Student: The target is bacterial Immunity protein 22: MEQEGFVSVWAGVFETDQALKEYFDDIAGRDISPFSLDFFDGCDIYPFDIDFSERSVHEFTTDPEVLVCHYSEGTAIGPELKKLFPQGLEQPCNTAILVYNYRYDPEESGFNPNAPVTFLGAVPCDLD

The starting nanobody, numbered sequentially, is: QVQLQESGGGLVQAGGSLRLSCAASGSITNVTEMGWYRQAPGKEREFVAAIPANGRTDYADSVKGRFTISRDNAKNTVYLQMNSLKPEDTAVYYCAVLTTGPSVKYYWGQGTQVTVSS

Computed backbone of the complex, before any changes:
């Protein structure tokens, strides 16, 4: 749900920026995306404000601070993710998906455990 | 690589029923959704029904209330129960599997013909 002062973060692996882009593309004109199918029960193509999100493919890492260092609020988000993953991520990831002012709850809609990304958590992040 | 095998198509009278099956085999990881599309002669392939890995089923408006999609996860098989069939349902029906990692890919079956006569 939309909630100021939080960012929801997913991490995973994509081959290319184009593959990541396709994860958010409309499926056959149904007004849903693969991402929304995996994490939001397919209820809309983006059931959050897409303009308040970031995603890109970068280097592989298990370090949560490296994972988000390229993003707008990476300096604020990295330390918060480190608290959740003090030993690092379970596997190397090259991609993060950040949804600002949103507190995702996987228990409300369920999620696809076979998705290419894993929800890491919703952490504090104040946008100026 | 995913391989899809469809069965259950055929000729049926209007008002009748058919049940399509699609068995998926091979490397079936990162499945987001399984479903059915159809293509009538001279028309574009259109969405019929889908069942996502973690969510509720979805149907094209033209088949709601008449068609039911279901799956057996132990067999990696999806079914389409088609009731109250109409001549306009005549098409080749294709099973589809959407996988999403490390890239988004659709896998398609060879198709099975459904012919509904009046």
């Amino acid at each position: 749900m939309e909630q100021e002062g939080f960012v929801s973060v997913w991490a995973g692996v994509f081959e290319t920026d184009q593959a990541l882009k396709e994860y958010f593309d409309d499926i056959a004109g149904r007004d849903i995306s693969p991402f929304s199918l995996d994490f939001f029960d397919g209820c809309d193509i983006y059931p959050f404000d897409i303009d308040f999100s970031e995603r890109s493919v970068h280097e592989f890492t298990t370090d949560p601070e490296v994972l988000v260092c390229h993003y707008s609020e990476g300096t604020a988000i990295g330390p918060e993710l480190k608290k959740l993953f003090p030993q690092g991520l379970e596997q190397p990831c090259n991609t993060a998906i950040l949804v600002y002012n949103y507190r995702y709850d996987p228990e409300e809609s369920g999620f696809n455990p076979n998705a290419p990304v894993t929800f890491l958590g919703a952490v504090p992040c104040d946008l100026d | 690589q995913v391989q899809l095998q469809e069965s259950g198509g055929g000729l049926v009278q209007a008002g009748g029923s058919l049940r399509l099956s699609c068995a998926a085999s091979g490397s079936i990881t990162n499945v987001t959704e399984m479903g059915w599309y159809r293509q009538a002669p001279g028309k574009e392939r259109e969405f019929v029904a889908a069942i996502p890995a973690n969510g509720r089923t979805d149907y094209a408006d033209s088949v709601k209330g008449r068609f039911t999609i279901s799956r057996d996860n132990a067999k990696n098989t999806v079914y389409l129960q088609m009731n109250s069939l109409k001549p306009e349902d005549t098409a080749v029906y294709y099973c589809a599997v959407l996988t999403t990692g490390p890239s988004v890919k659709y896998y398609w079956g060879q198709g099975t013909q459904v012919t509904v006569s009046s």

Tutor: Every structure and effect on binding here is a computational prediction, not a measurement.

Student: Binder Asn30 grazes target Asn114 and Ala115, Pro102 hydrogen-bonds backbone to backbone with target Glu15, and Val104 rests against target Glu22 and Tyr23. Rate Asn30Leu/Pro102Arg/Val104Tyr: helps, hurts, or neutral?

Tutor: It hurts predicted binding badly. No reliable pose emerges to explain why, so the starting design remains our reference.

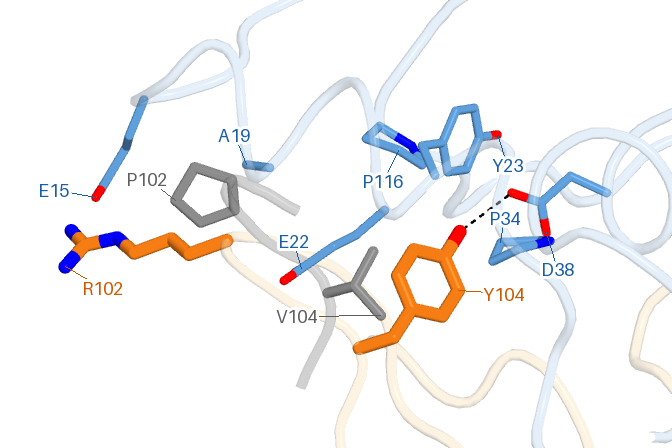
Val104Tyr and Pro102Arg (old gray, new orange) are shown with target Glu15, Glu22 and Tyr23 (blue). Only one of the repeated predictions is pictured each time, with dashes for its possible hydrogen bonds; a bond that most other predictions lack is treated as absent in the text.

Student: Binder Ala50 and Ala53 brush target Arg30 and Asn112 respectively, and Asp58 salt-bridges that arginine. Will Ala50Asn/Ala53Asp/Asp58Tyr let the binder engage more strongly?

Tutor: No, far less strongly in the prediction, with no dependable pose. Losing the bridge or crowding target Arg30 might contribute.

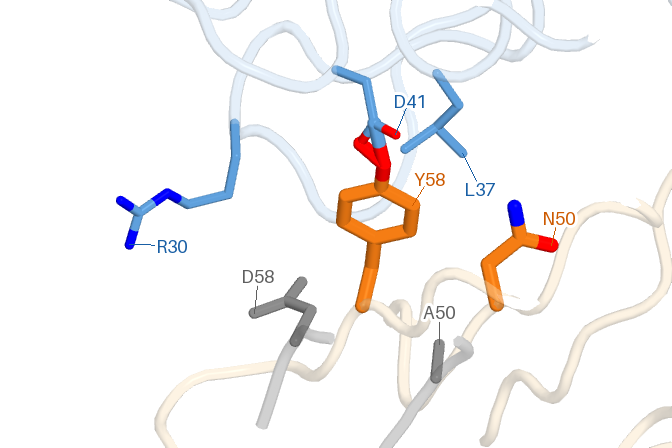
Asp58Tyr and Ala50Asn appear with target Arg30, Leu37 and Asp41.

Student: Binder Gly55 skims target Asp41. Does Gly55Tyr/Asp58Thr/Pro102Arg, also replacing the partners of target Arg30 and Glu15, leave affinity intact?

Tutor: No, predicted affinity drops. Binder Tyr55 finds no steady partner, Thr58 loses the salt bridge, and Arg102 meets target Glu15 without the backbone bond. Binder Arg56's backbone bond to target Asp41 also goes. These polar losses probably add up.

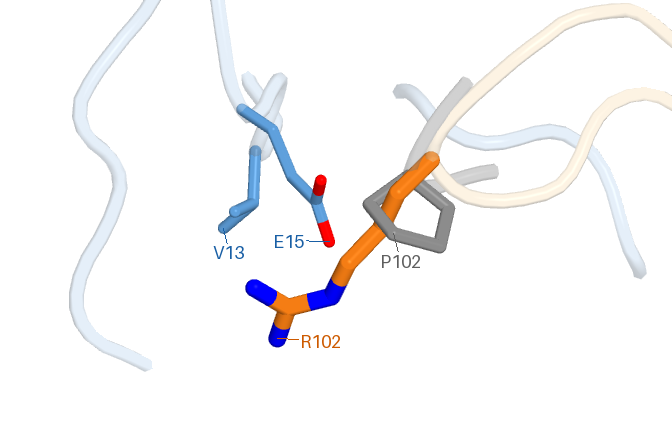
Pro102Arg appears with target Val13 and Glu15.

Student: Binder Leu98 grazes target Ile27, while Val104 leans on target Glu22 and Tyr23. Is Leu98Gly/Val104Leu better, worse, or the same as the reference?

Tutor: Far worse, with no trustworthy predicted pose. Glycine may loosen CDR3, or leucine may fit poorly.

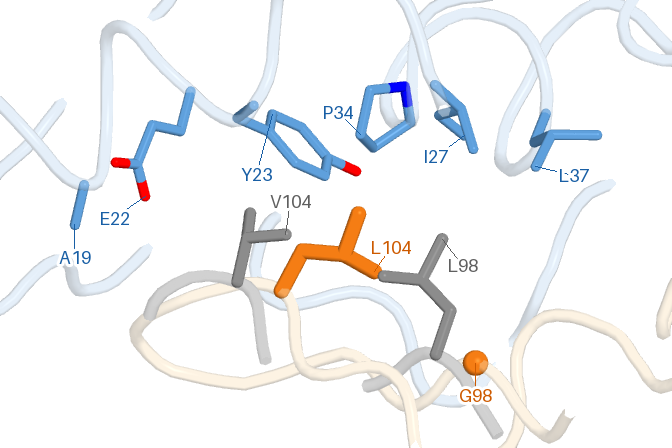
Val104Leu and Leu98Gly appear with target Glu22, Tyr23 and Ile27.

Student: Binder Gly101 just reaches target Pro116. Does Gly101Ser cost us anything?

Tutor: No, predicted binding gains greatly, making this the reference. Ser101 settles against target Pro116, and binder Thr32 and Thr100 gain hydrogen bonds to target Asn112 and Asp38 respectively, though some packing elsewhere goes. Serine, less flexible than glycine, may steady the loop.

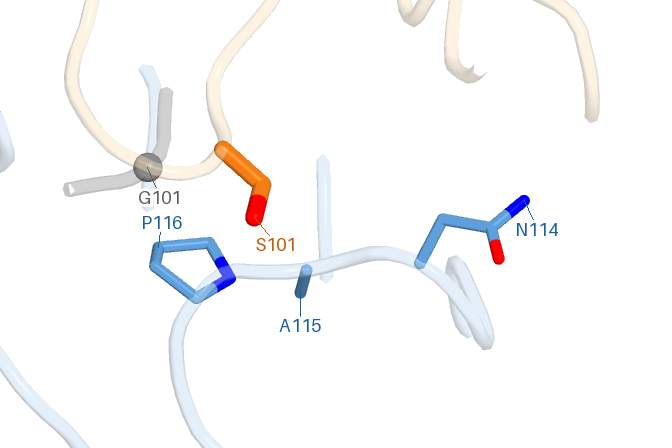
Gly101Ser appears with target Asn114, Ala115 and Pro116.

Student: Binder Arg56 now salt-bridges target Asp41, and Ser103 brushes target Ala19. How would you rate Arg56Thr/Ser101Gly/Ser103His, which also undoes the previous round?

Tutor: It hurts predicted binding. Thr56 and His103 hydrogen-bond to target Asp41 and Glu15 respectively, but the bonds gained with Ser101 vanish, consistent with serine organizing the loop.

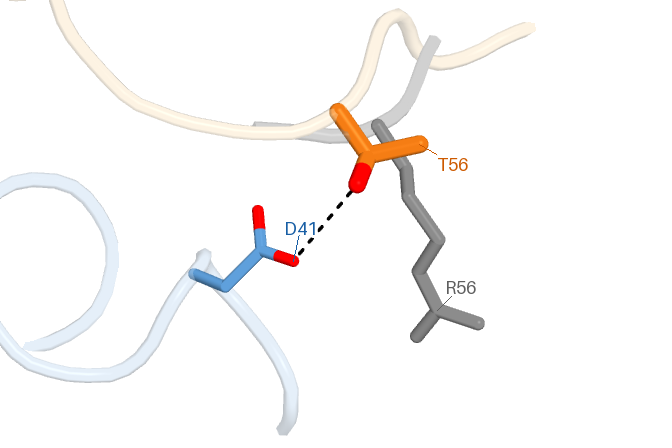
Arg56Thr appears with target Asp41.

Student: Binder Thr100 nestles among target Tyr23, Pro34 and Asp38, and Pro102 skims target Val13 and Pro116. Will Arg56His/Thr100Lys/Pro102Asp, also replacing the bridge to target Asp41, strengthen engagement?

Tutor: No, modelled engagement is far weaker, without a reliable pose. Lysine may be too long for threonine's niche.

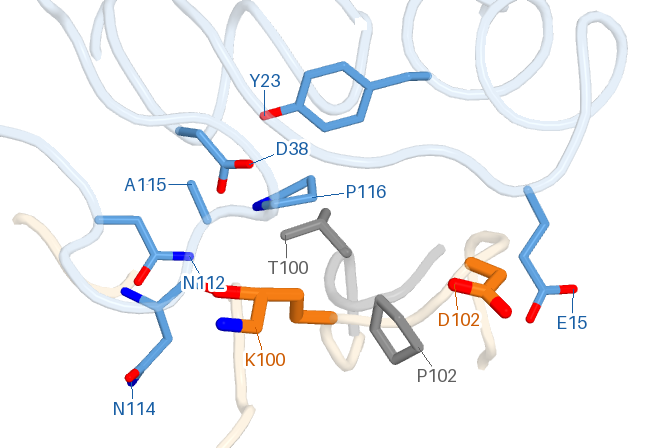
Thr100Lys and Pro102Asp appear with target Glu15, Tyr23 and Asp38.

Student: Binder Thr99 has no steady contact, and Tyr106 grazes target Ile27. Does Thr99Ile/Tyr106Glu leave affinity intact?

Tutor: Predicted affinity actually increases, and both substitutions carry forward. Ile99 still lacks a partner, and Glu106 only brushes target Ile27 and Ala28. Binder Tyr37 now meets target Arg30, while Thr32 loses its bond to target Asn112. These contacts don't clearly explain the gain.

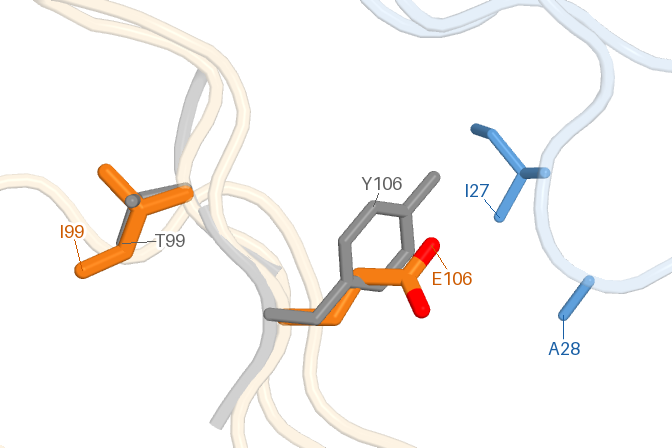
Tyr106Glu and Thr99Ile appear with target Ile27 and Ala28.

Student: Binder Thr29 and Ala53 lack steady contacts, while Arg56 bridges to target Asp41. Is Thr29Ser/Ala53Ser/Arg56His better, worse, or the same?

Tutor: Better by prediction, so it becomes the reference. Neither serine engages steadily, but His56 lies against target Asp41, hydrogen-bonding through backbone and side chain, and binder Asn54 regains target Asn112. That close fit may outweigh the lost bridge, though histidine's effect isn't isolated.

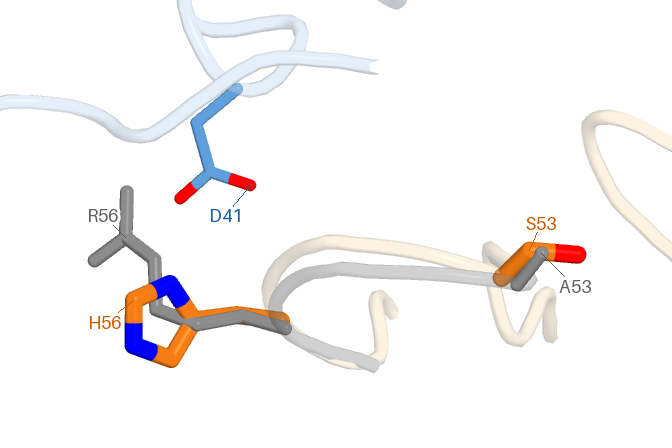
Arg56His and Ala53Ser appear with target Asp41.

Student: Binder Ser101 rests on target Ala115 and Pro116, and Pro102 skims target Val13, Phe14 and Pro116. Does Ser101Asp/Pro102Leu cost us anything?

Tutor: Yes, much predicted binding is lost. Leu102 contacts target Val13 and Glu15, but Asp101 scarcely reaches target Pro116, and binder Thr100 loses its packing against target Asp38. A carboxylate may suit this nonpolar spot poorly.

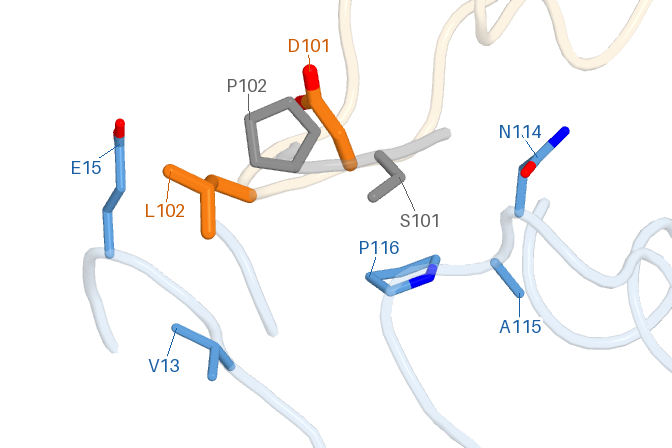
Pro102Leu and Ser101Asp appear with target Val13, Glu15 and Pro116.

Student: Binder Asn30 grazes target Asn114, Asp58 salt-bridges target Arg30, and Glu106 brushes target Ile27 and Ala28. Rate Asn30Leu/Asp58Lys/Glu106Leu.

Tutor: It helps predicted binding and becomes the reference. Leu30 presses against target Asn114, while Leu106 only grazes target Ala28. Lys58 switches partners, salt-bridging target Asp41, hydrogen-bonding its backbone and contacting neighboring Gly42. That plausibly repays the lost bridge.

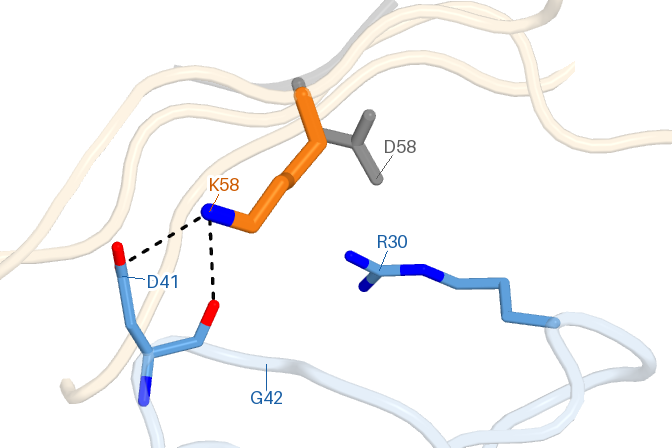
Asp58Lys appears with target Arg30, Asp41 and Gly42.

Student: Binder Gly55 skims target Asp41, His56 bonds to it, and Leu106 grazes target Ala28. Will Gly55His/His56Met/Leu106Tyr let the binder engage more strongly?

Tutor: No, far less strongly, as modelled. His55 reaches target Leu37, Asp41 and Gly110, and Tyr106 meets target Ile27. However, Met56 holds nothing steadily, and binder Asn54 leaves target Phe111. The new contacts apparently cannot replace His56's hydrogen bonds.

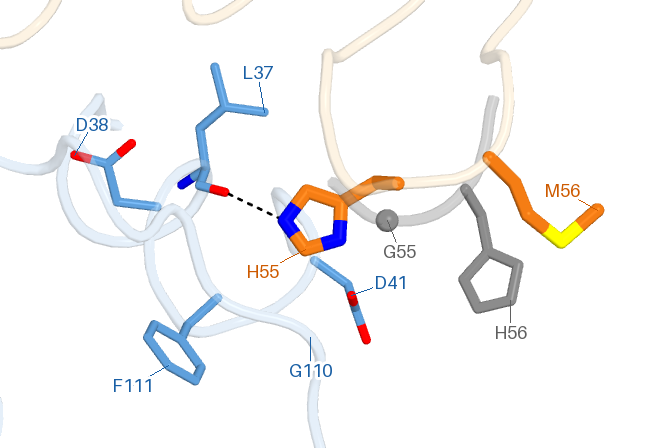
Gly55His and His56Met appear with target Leu37, Asp41 and Phe111.

Student: Binder Thr32 touches target Leu37 and again hydrogen-bonds target Asn112, while Val104 sits against target Tyr23 and Pro34. Does Thr32Ala/Val104Tyr leave affinity intact?

Tutor: No, predicted affinity drops sharply, leaving the pose uncertain. Alanine lacks threonine's hydroxyl, and tyrosine may overfill valine's space.

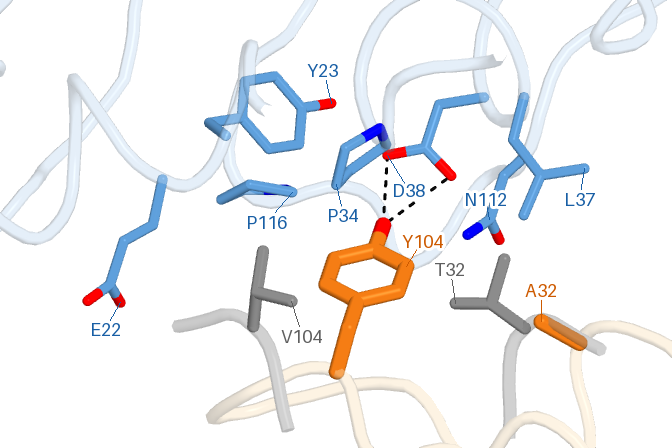
Val104Tyr and Thr32Ala appear with target Tyr23, Leu37 and Asn112.

Student: Binder Glu33 salt-bridges target Arg30, Gly55 skims target Asp41, and Ser101 hydrogen-bonds target Asn114's backbone. Is Glu33Arg/Gly55Ile/Ser101Ala better, worse, or the same?

Tutor: Far worse, with no convincing predicted pose. Arg33 would likely repel target Arg30, and alanine cannot keep serine's side-chain bond.

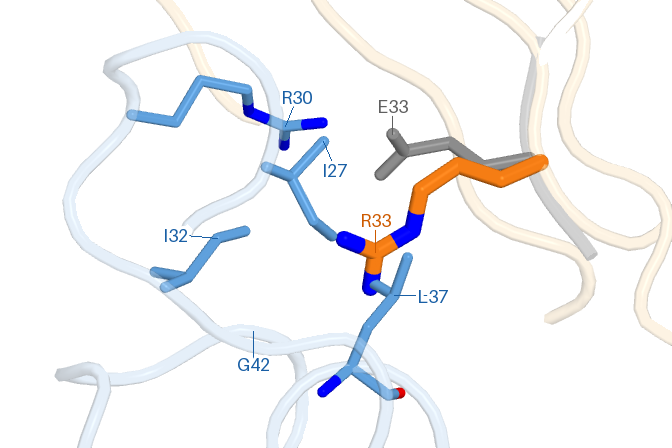
Glu33Arg, laid onto the earlier design's pose, appears with target Arg30 and Leu37.

Student: Binder Ser29 lacks a steady partner, Thr100 contacts target Tyr23, Pro34 and Asp38, and Ser101 meets target Asn114 and Pro116. Does Ser29Lys/Thr100Asn/Ser101Met cost us anything?

Tutor: Yes, predicted binding falls steeply. Lys29 merely brushes target Asn114. Asn100 still touches target Tyr23 and bonds to target Asp38, but packs less extensively. Met101 touches target Asn114 without the hydrogen bond, and binder His56 loses its backbone bond to target Asp41. Small hydroxyl side chains probably fit this CDR3 stretch better.

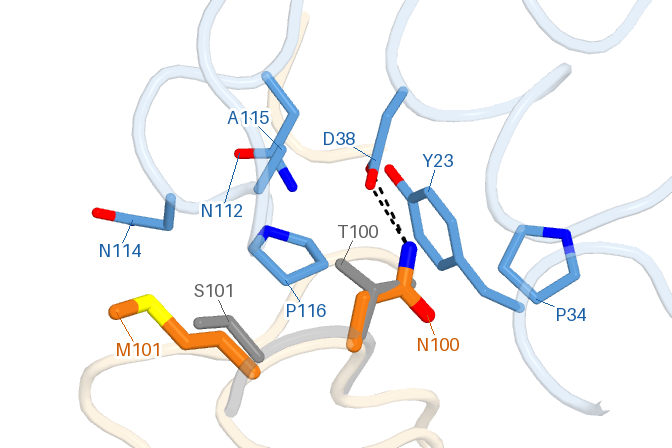
Thr100Asn and Ser101Met appear with target Tyr23, Asp38 and Asn114.

Student: Which design comes out best?

Tutor: The one carrying Thr29Ser/Asn30Leu/Ala53Ser/Arg56His/Asp58Lys/Thr99Ile/Gly101Ser/Tyr106Leu. Its interface is confidently modelled, and it is predicted to bind far better than the start: QVQLQESGGGLVQAGGSLRLSCAASGSISLVTEMGWYRQAPGKEREFVAAIPSNGHTKYADSVKGRFTISRDNAKNTVYLQMNSLKPEDTAVYYCAVLITSPSVKLYWGQGTQVTVSS

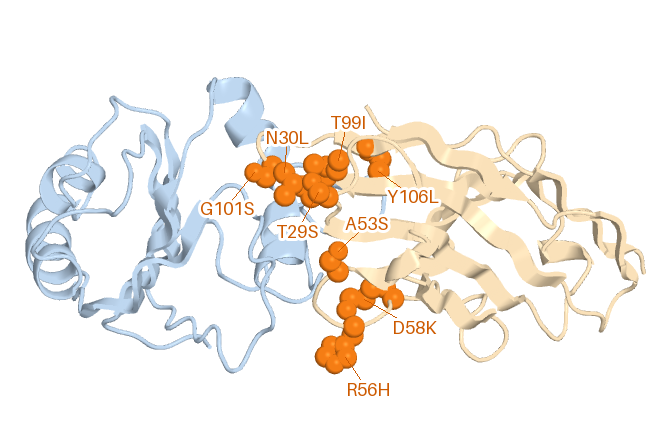
The final complex shows the target pale blue, the binder pale orange and substituted side chains as orange spheres.

Student: What does this target want from a binder?

Tutor: The predictions favor compact side chains in CDR3: Thr100 bonding to target Asp38, Val104 against target Tyr23 and Pro34, and Ser101 beside target Asn114 and Pro116. Only that serine's benefit is isolated; the rest is inferred from grouped substitutions.

They also favor partners for the target's charges: acidic binder Glu33 for target Arg30, and hydrogen-bonding His56 with positive Lys58 for target Asp41. Binder Thr32 offers a hydroxyl to target Asn112, while framework aromatics Tyr37, Phe47 and Trp108 cover the patch around target Ala28 and Arg30.

They argue against enlarging binder positions 100, 101 or 104, reversing the charge at 33, or trading the polar side chain at 56 for a nonpolar one.